Designing a nanobody against a Cystobacter FHA domain-containing protein

Target, the FHA domain-containing protein from Cystobacter (possibly one domain of it): MGFSVVFIRSEPGFGGDTPMPLGTKTQVPAGVTVFLGRSTDAQIHMPDGTVARLHALLAVMPDKLRLLVVDLGSTNGIHAGGEQRQVTLLASGEEFRIANRYWFRVVLD

Starting nanobody (residues are numbered sequentially along each chain, not by an antibody scheme): QVQLVESGGGLVQAGGSLRLSCAASGSTSGIVLMGWYRQAPGKQRELVAAIVIGGGIIYADSVKGRFTLSRDNAKNTVYLQMNSLKPEDTAVYYCNVKRLQGYWGQGTQVTVSS

A model of the two together, with the target as the first chain:
Amino acid sequence: MGFSVVFIRSEPGFGGDTPMPLGTKTQVPAGVTVFLGRSTDAQIHMPDGTVARLHALLAVMPDKLRLLVVDLGSTNGIHAGGEQRQVTLLASGEEFRIANRYWFRVVLD
Amino acid sequence: QVQLVESGGGLVQAGGSLRLSCAASGSTSGIVLMGWYRQAPGKQRELVAAIVIGGGIIYADSVKGRFTLSRDNAKNTVYLQMNSLKPEDTAVYYCNVKRLQGYWGQGTQVTVSS
Repeated sequence: MGFSVVFIRSEPGFGGDTPMPLGTKTQVPAGVTVFLGRSTDAQIHMPDGTVARLHALLAVMPDKLRLLVVDLGSTNGIHAGGEQRQVTLLASGEEFRIANRYWFRVVLD
Repeated sequence: QVQLVESGGGLVQAGGSLRLSCAASGSTSGIVLMGWYRQAPGKQRELVAAIVIGGGIIYADSVKGRFTLSRDNAKNTVYLQMNSLKPEDTAVYYCNVKRLQGYWGQGTQVTVSS
């Protein structure tokens, strides 16, 4: 009852260490807010200087069919559908990008 | 358009309390987040507390246990109860509302003297 958020790839570049193993899943249950960020308090922890401490929050919409992703004032933003977004709603199978480098897919459980 | 009216700021001694309010009016359907950020001089704006559709209430670590966010859904108003205030809490506090486009209030000054 919720979404899985899956780290699927990092953009190519020099020295391409990833902040977590590819395929790492984080659960976002309905009724729970999940943070993505460099802070160790973030459930999607990304220890990378291009990621804000509390970069984004994720929550399941009341319809339980869409995942809300909200930019919390990050410098490098969130992208979905090729556009920078402050707020985006994603259906199962859709993707978003953090800090111009890190791609995630959301999957309805 | 969403209009935000902030109130409740002011001067208080350390250990004291203040209650901020932010009323949203206008096109308020579809609000997914309402809450507060703050910015001290020379610092980046930081999240303080927010209520999120489907997710409940979130707090920055620096304010957990001292600040309480609440919402009056009928009035589209959020309240930030700030207790045990410290000089480090001195900042301009901004209301923020998000739906398709983010909206900001003009800010209210909170000053905490030692």

All structures and effects described here are computed predictions, and none has been measured in an experiment.

1. What does V52L, in the binder's CDR2, do to the starting design? Prediction: It is expected to hurt. The valine rests against L57 on a target strand, whereas the leucine mutant cannot be placed on the target with confidence. Leucine is just as hydrophobic but longer, so the site may have little spare room. The starting design remains the running best.

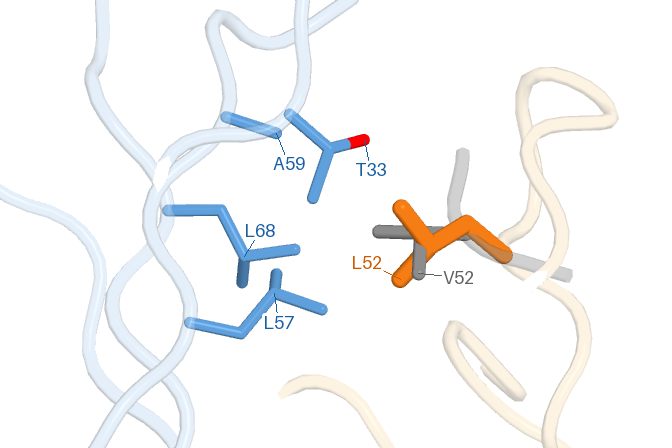
V52L near target T33, L57, A59 and L68, with the old side chain in gray, the new one in orange and target residues in blue, as in all the close-ups. The close-ups each come from a single predicted structure, whose polar contacts are dashed; the description keeps to bonds found in a majority of the models.

2. How does R99K, in CDR3, compare with the running best? Prediction: Little change is expected. Arginine and lysine are both positive, and each only grazes target V87. The backbone of binder G102 gains a hydrogen bond to target Q86 without any clear benefit, and the substitution is not kept.

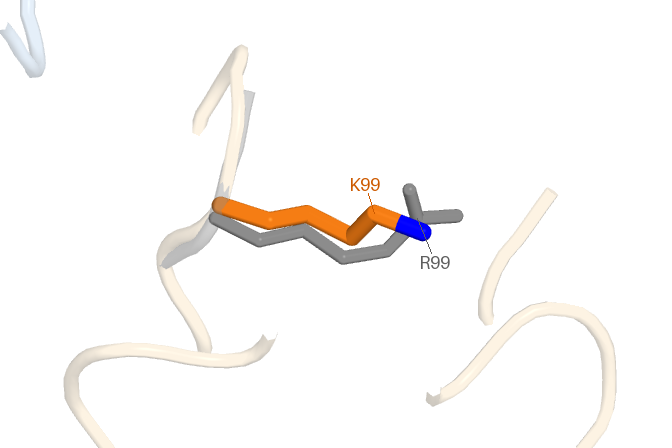
R99K, with no target residue close enough to be drawn.

3. What follows from the CDR2 pair I53L/I58L? Prediction: Together they are expected to hurt, and both are dropped. Binder I53 lies against target M61 and P62, and binder I58 against target T33 and F35. The mutant yields no reliable complex. Moving a side chain's branch point may spoil a close fit, but this mutant cannot show which position is responsible.

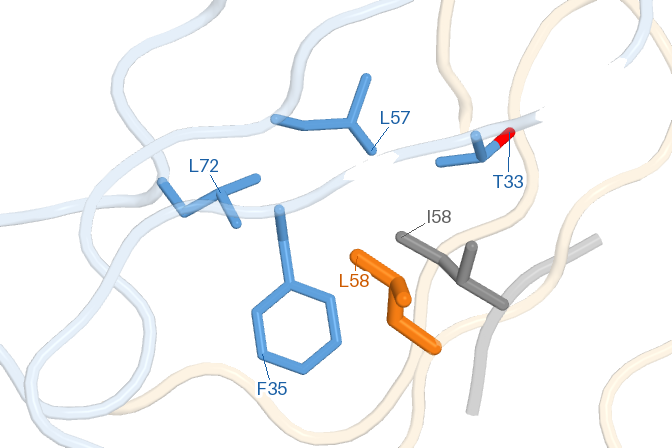
I58L with target T33, F35, L57 and L72.

4. What is the effect of G55A in CDR2? Prediction: It is expected to be roughly neutral. The glycine backbone hydrogen-bonds to target T33, while alanine makes a nonpolar contact with that residue instead. Binder framework residue Y37 also loses its hydrogen bond to the backbone of target L72. The gain and losses may offset each other, and glycine stays.

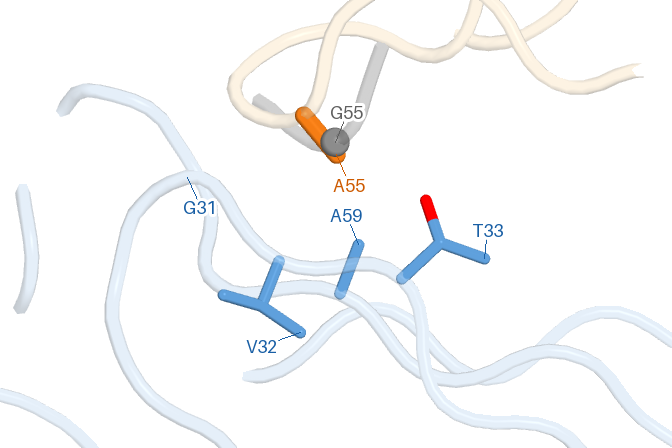
G55A with target G31, V32, T33 and A59.

5. How does the design fare with G54N, also in CDR2? Prediction: This substitution is expected to help. Glycine makes a backbone-to-backbone hydrogen bond with target G31, and asparagine trades it for one with T33 in the same target loop. A short amide that can both donate and accept hydrogen bonds plausibly suits the threonine. This mutant becomes the running best.

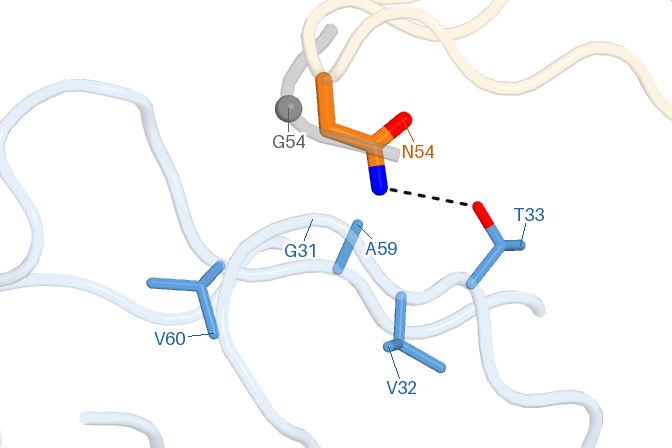
G54N with target G31, V32, T33, A59 and V60.

6. What happens with L33F/G56T, in CDR1 and CDR2? Prediction: The pair is expected to help greatly. Binder L33 only brushes target L57, V70 and L72, whereas phenylalanine settles against L57 and L72, probably filling this hydrophobic patch better. Binder G56 has no lasting contact, but threonine hydrogen-bonds to target T33. Binder N54 also gains a hydrogen bond to the backbone of target V32, and the binder G102 backbone gains one to target Q86. The credit cannot be divided from this mutant alone, and both substitutions are carried forward.

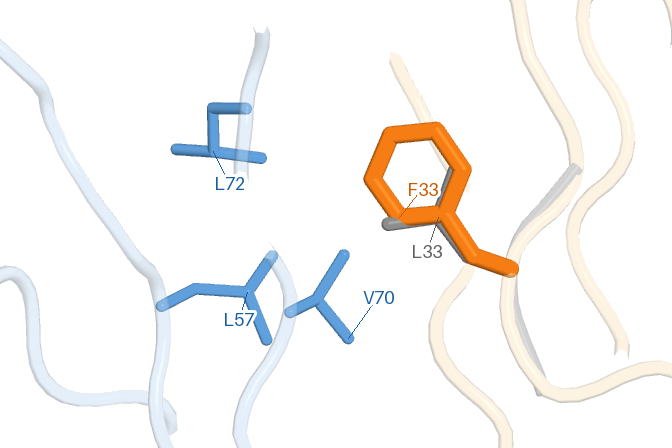
L33F with target L57, V70 and L72.

7. Where does I53Y/N54H, in CDR2, leave the design? Prediction: It is expected to hurt badly. Tyrosine keeps the isoleucine's contact with target P62, gives up M61 and hydrogen-bonds to the backbone of target V60. Histidine leans on target G31, losing the asparagine's hydrogen bonds to target V32 and T33 and its contact with A59. Farther away, binder D61 gains a salt bridge to target R53 and binder L100 meets target L89, while binder V32 leaves target V87 and binder G102 loses its bond to target Q86. Such scattered changes suggest that the whole nanobody shifts. Neither substitution is kept.

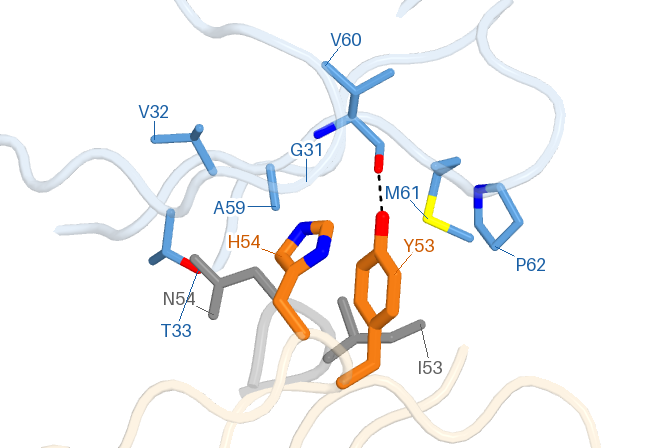
I53Y/N54H with target G31, V32, T33, A59, V60, M61 and P62, the old binder being laid onto the new pose.

8. What does I53L do by itself? Prediction: It is expected to hurt severely. Leucine touches target M61 and P62 just as isoleucine does, so the local contacts do not explain the result. Elsewhere, binder T56 gains a nonpolar contact with target T33 and binder K98 a hydrogen bond to target Q86, but the bonds from binder N54 to target V32 and binder G102 to target Q86 disappear. Leucine's shape may nudge CDR2 out of place. Isoleucine stays.

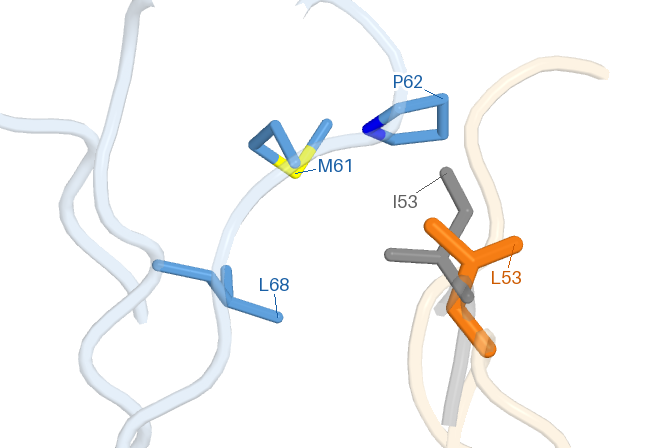
I53L with target M61, P62 and L68.

9. How does F33L/R99Q, in CDR1 and CDR3, compare? Prediction: This mutant is expected to hurt a great deal and is set aside. The phenylalanine's firm contact with target L57 and L72 gives way to leucine's glancing contact with L57 and V70. Glutamine, like arginine, only skims target V87, and binder K98 replaces G102 as the hydrogen-bond partner of target Q86. The lost hydrophobic contact is a plausible cause, though both substitutions are in play.

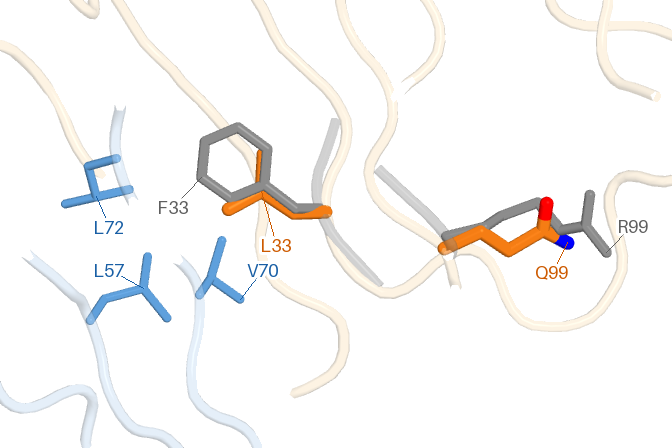
F33L/R99Q with target L57, V70 and L72.

10. And what of R99Q alone? Prediction: It is expected to make little difference. The marginal contact with target V87 persists, so the positive charge seems dispensable. This points to F33L as the source of the damage in mutant 9, and supports a role for the aromatic ring in mutant 6. The running best keeps R99.

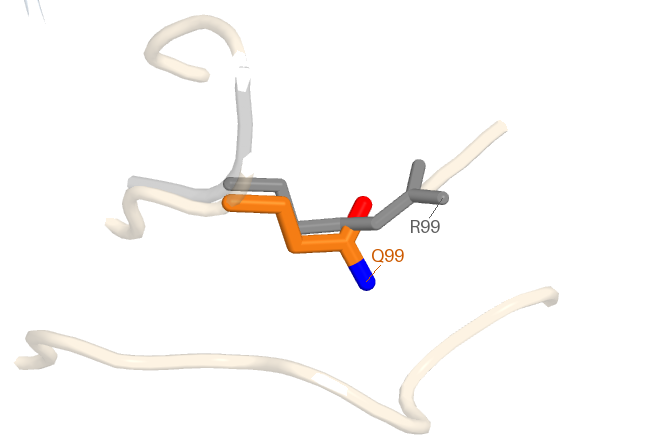
R99Q, with no target residue near enough to appear.

11. What does N54H do on its own? Prediction: It is expected to hurt greatly. Histidine touches target G31 and hydrogen-bonds to the backbone of V60, replacing the asparagine's bonds to target V32 and T33 and its contact with A59. Binder T56 gains contact with target T33, but binder V32 and G102 lose their links to target V87 and Q86, respectively. The bulkier ring probably cannot reproduce the amide's geometry, which could be enough to explain mutant 7. Asparagine is retained.

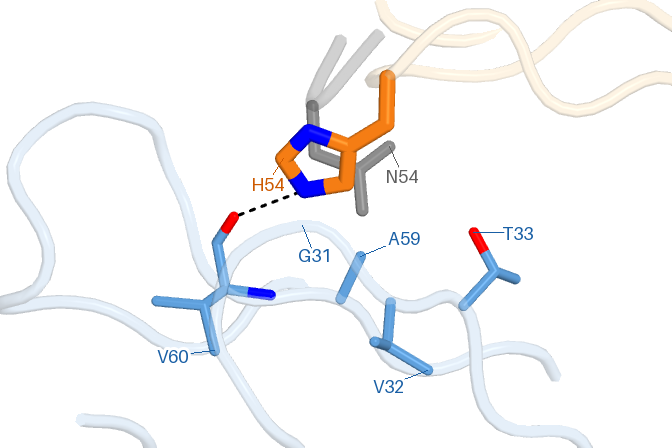
N54H with target G31, V32, T33, A59 and V60.

12. What is the outcome of L100F in CDR3? Prediction: It is expected to help, and the mutant becomes the running best. Leucine and phenylalanine both make only slight contact with target V87, so the contacts offer no explanation. The ring might favor a useful CDR3 conformation, but that is conjecture.

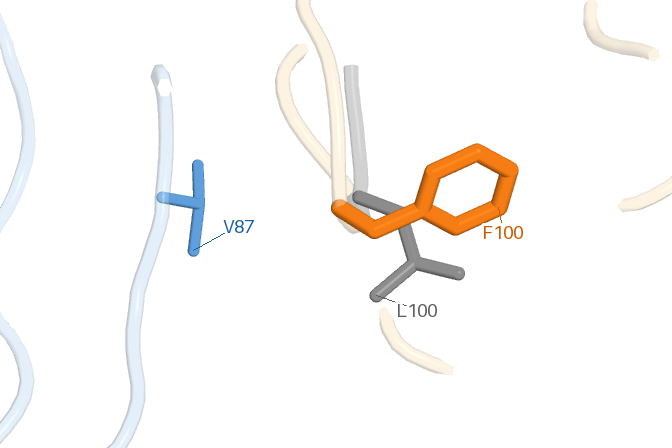
L100F with target V87.

13. What comes of F33I/I53S, in CDR1 and CDR2? Prediction: The combination is expected to hurt severely. In the running best, binder F33 lies against target L72, and binder I53 against target M61 and P62; the mutant has no dependable bound arrangement. Removing the ring and introducing a small polar serine probably weakens hydrophobic contact at both sites, though their shares are unknown. Both substitutions are discarded.

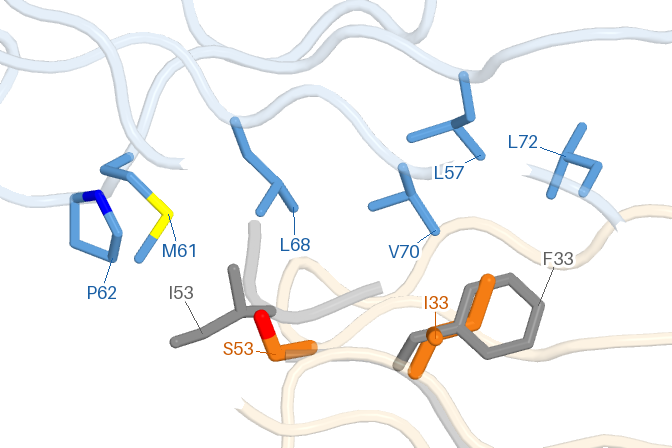
F33I/I53S with target L57, M61, P62, L68, V70 and L72.

14. How does V32M/R99Y, in CDR1 and CDR3, perform? Prediction: It is expected to hurt badly and is not kept. Methionine preserves the valine's contacts with target L68 and V87 and extends to L89, while tyrosine stays as peripheral to V87 as arginine. Binder F33 gains target V70, but binder N54 loses its bond to target V32 and binder I58 parts from target T33. The longer methionine may lever CDR2 away, although the tyrosine cannot be ruled out.

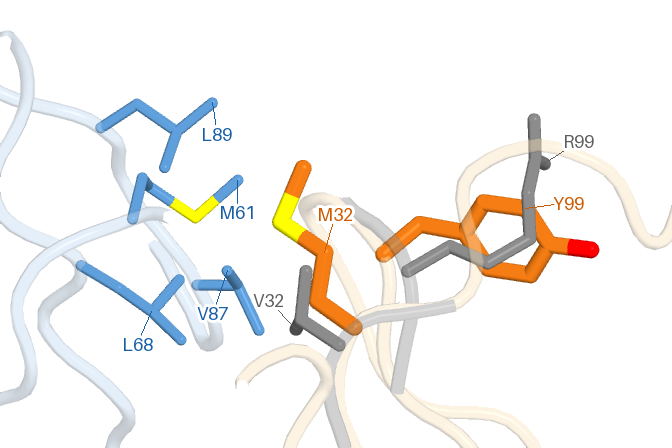
V32M/R99Y with target M61, L68, V87 and L89.

15. What does the CDR3 pair F100Y/G102S bring? Prediction: It is expected to help. Tyrosine, like phenylalanine, has only a light contact with target V87. Glycine hydrogen-bonds to target Q86 through its backbone, and serine keeps a bond to Q86 while offering a hydroxyl that suits a glutamine partner. Neither substitution is tried alone, so the gain belongs to the pair, and both join the running best.

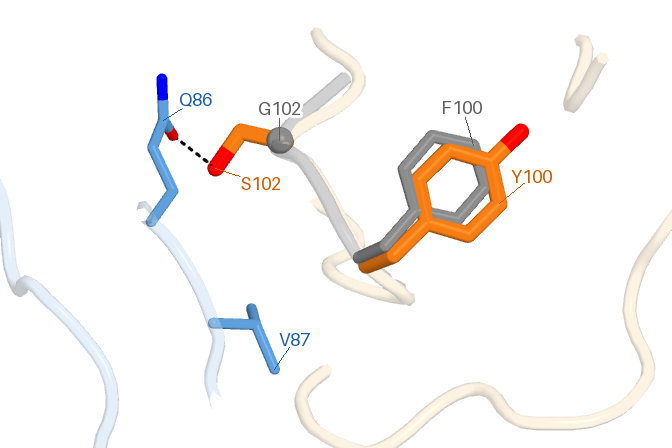
F100Y/G102S with target Q86 and V87.

16. What is the effect of V52T in CDR2? Prediction: It is expected to hurt greatly. Threonine still meets target L57, and binder T56 gains a nonpolar contact with target T33. Threonine has nearly the shape of valine, so the likely cost is placing a hydroxyl against a hydrophobic surface. With mutant 1, this suggests that both size and nonpolar character matter here. Valine stays.

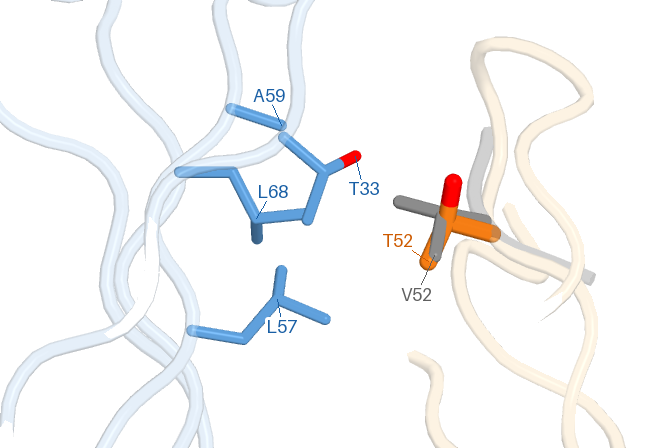
V52T with target T33, L57, A59 and L68.

17. How does I53V, in CDR2, compare with the running best? Prediction: No appreciable change is expected. Valine maintains the contacts with target M61 and P62, so isoleucine's extra carbon appears unnecessary. The substitution is not adopted.

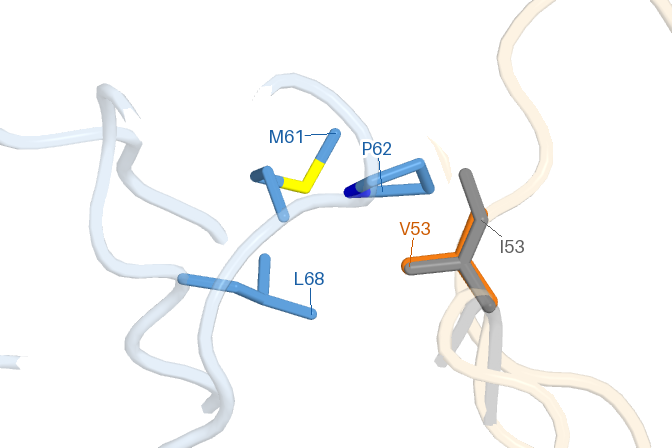
I53V with target M61, P62 and L68.

18. What does I53F do at that position? Prediction: It is expected to leave the design about level, and isoleucine stays. The ring keeps target M61 and P62 and adds A59 and L68. Binder F33 and T56 gain nonpolar contacts with target L57 and T33, respectively, and binder D61 moves away from the like-charged target D41, but binder V32 loses target V87. These changes may balance out. Since valine and phenylalanine are both tolerated, neither size nor branching alone explains leucine's poor result.

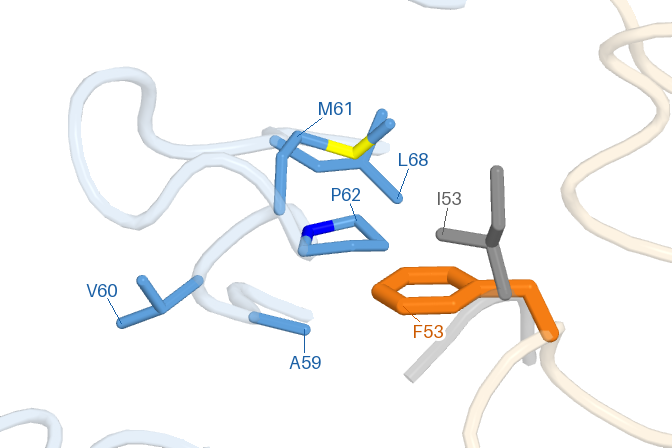
I53F with target A59, V60, M61, P62 and L68.

The best design overall is mutant 15, which differs from the start by L33F/G54N/G56T/L100Y/G102S. It is predicted to be far better than the starting nanobody, and its interface is modelled with confidence.

Final sequence: QVQLVESGGGLVQAGGSLRLSCAASGSTSGIVFMGWYRQAPGKQRELVAAIVINGTIIYADSVKGRFTLSRDNAKNTVYLQMNSLKPEDTAVYYCNVKRYQSYWGQGTQVTVSS

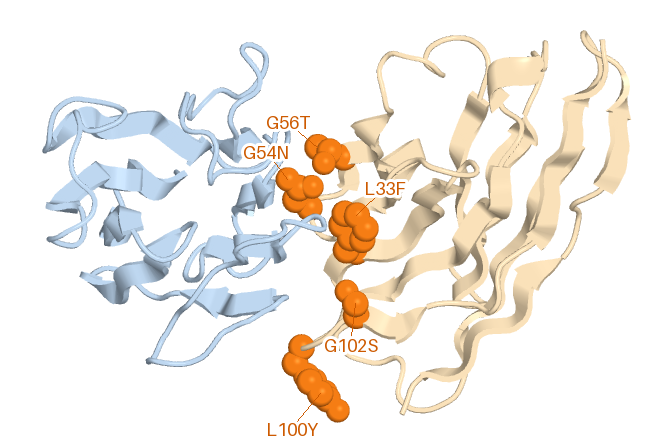
The whole final complex, with the target in pale blue, the binder in pale orange and the side chains that differ from the start as orange spheres.

For this target, the predictions favor close-fitting nonpolar side chains over its hydrophobic surface: phenylalanine at binder position 33 against target L72, valine at 52 against target L57, and isoleucine, valine or phenylalanine at 53 against target M61 and P62. Binder V32 covers target L68 and V87, I58 meets target F35, Y37 holds target L72, and K98 lies along target V70 and V87, although none of these is varied alone.

At the target's loops, the predictions favor small hydrogen-bonding side chains. Asparagine at binder 54 engages target V32 and T33. Threonine at binder 56 bonds to target T33 and serine at 102 to target Q86, though each enters only as part of a pair. An aromatic residue is favored at binder 100 for reasons the contacts do not reveal, while 99 accepts arginine, lysine or glutamine.

The predictions argue against leucine at binder 33, 52 or 53, threonine at 52 and histidine at 54, as well as the pairs F33I/I53S and V32M/R99Y. Extra contacts are not enough in themselves, especially when they come at the expense of the hydrogen bonds made by binder N54.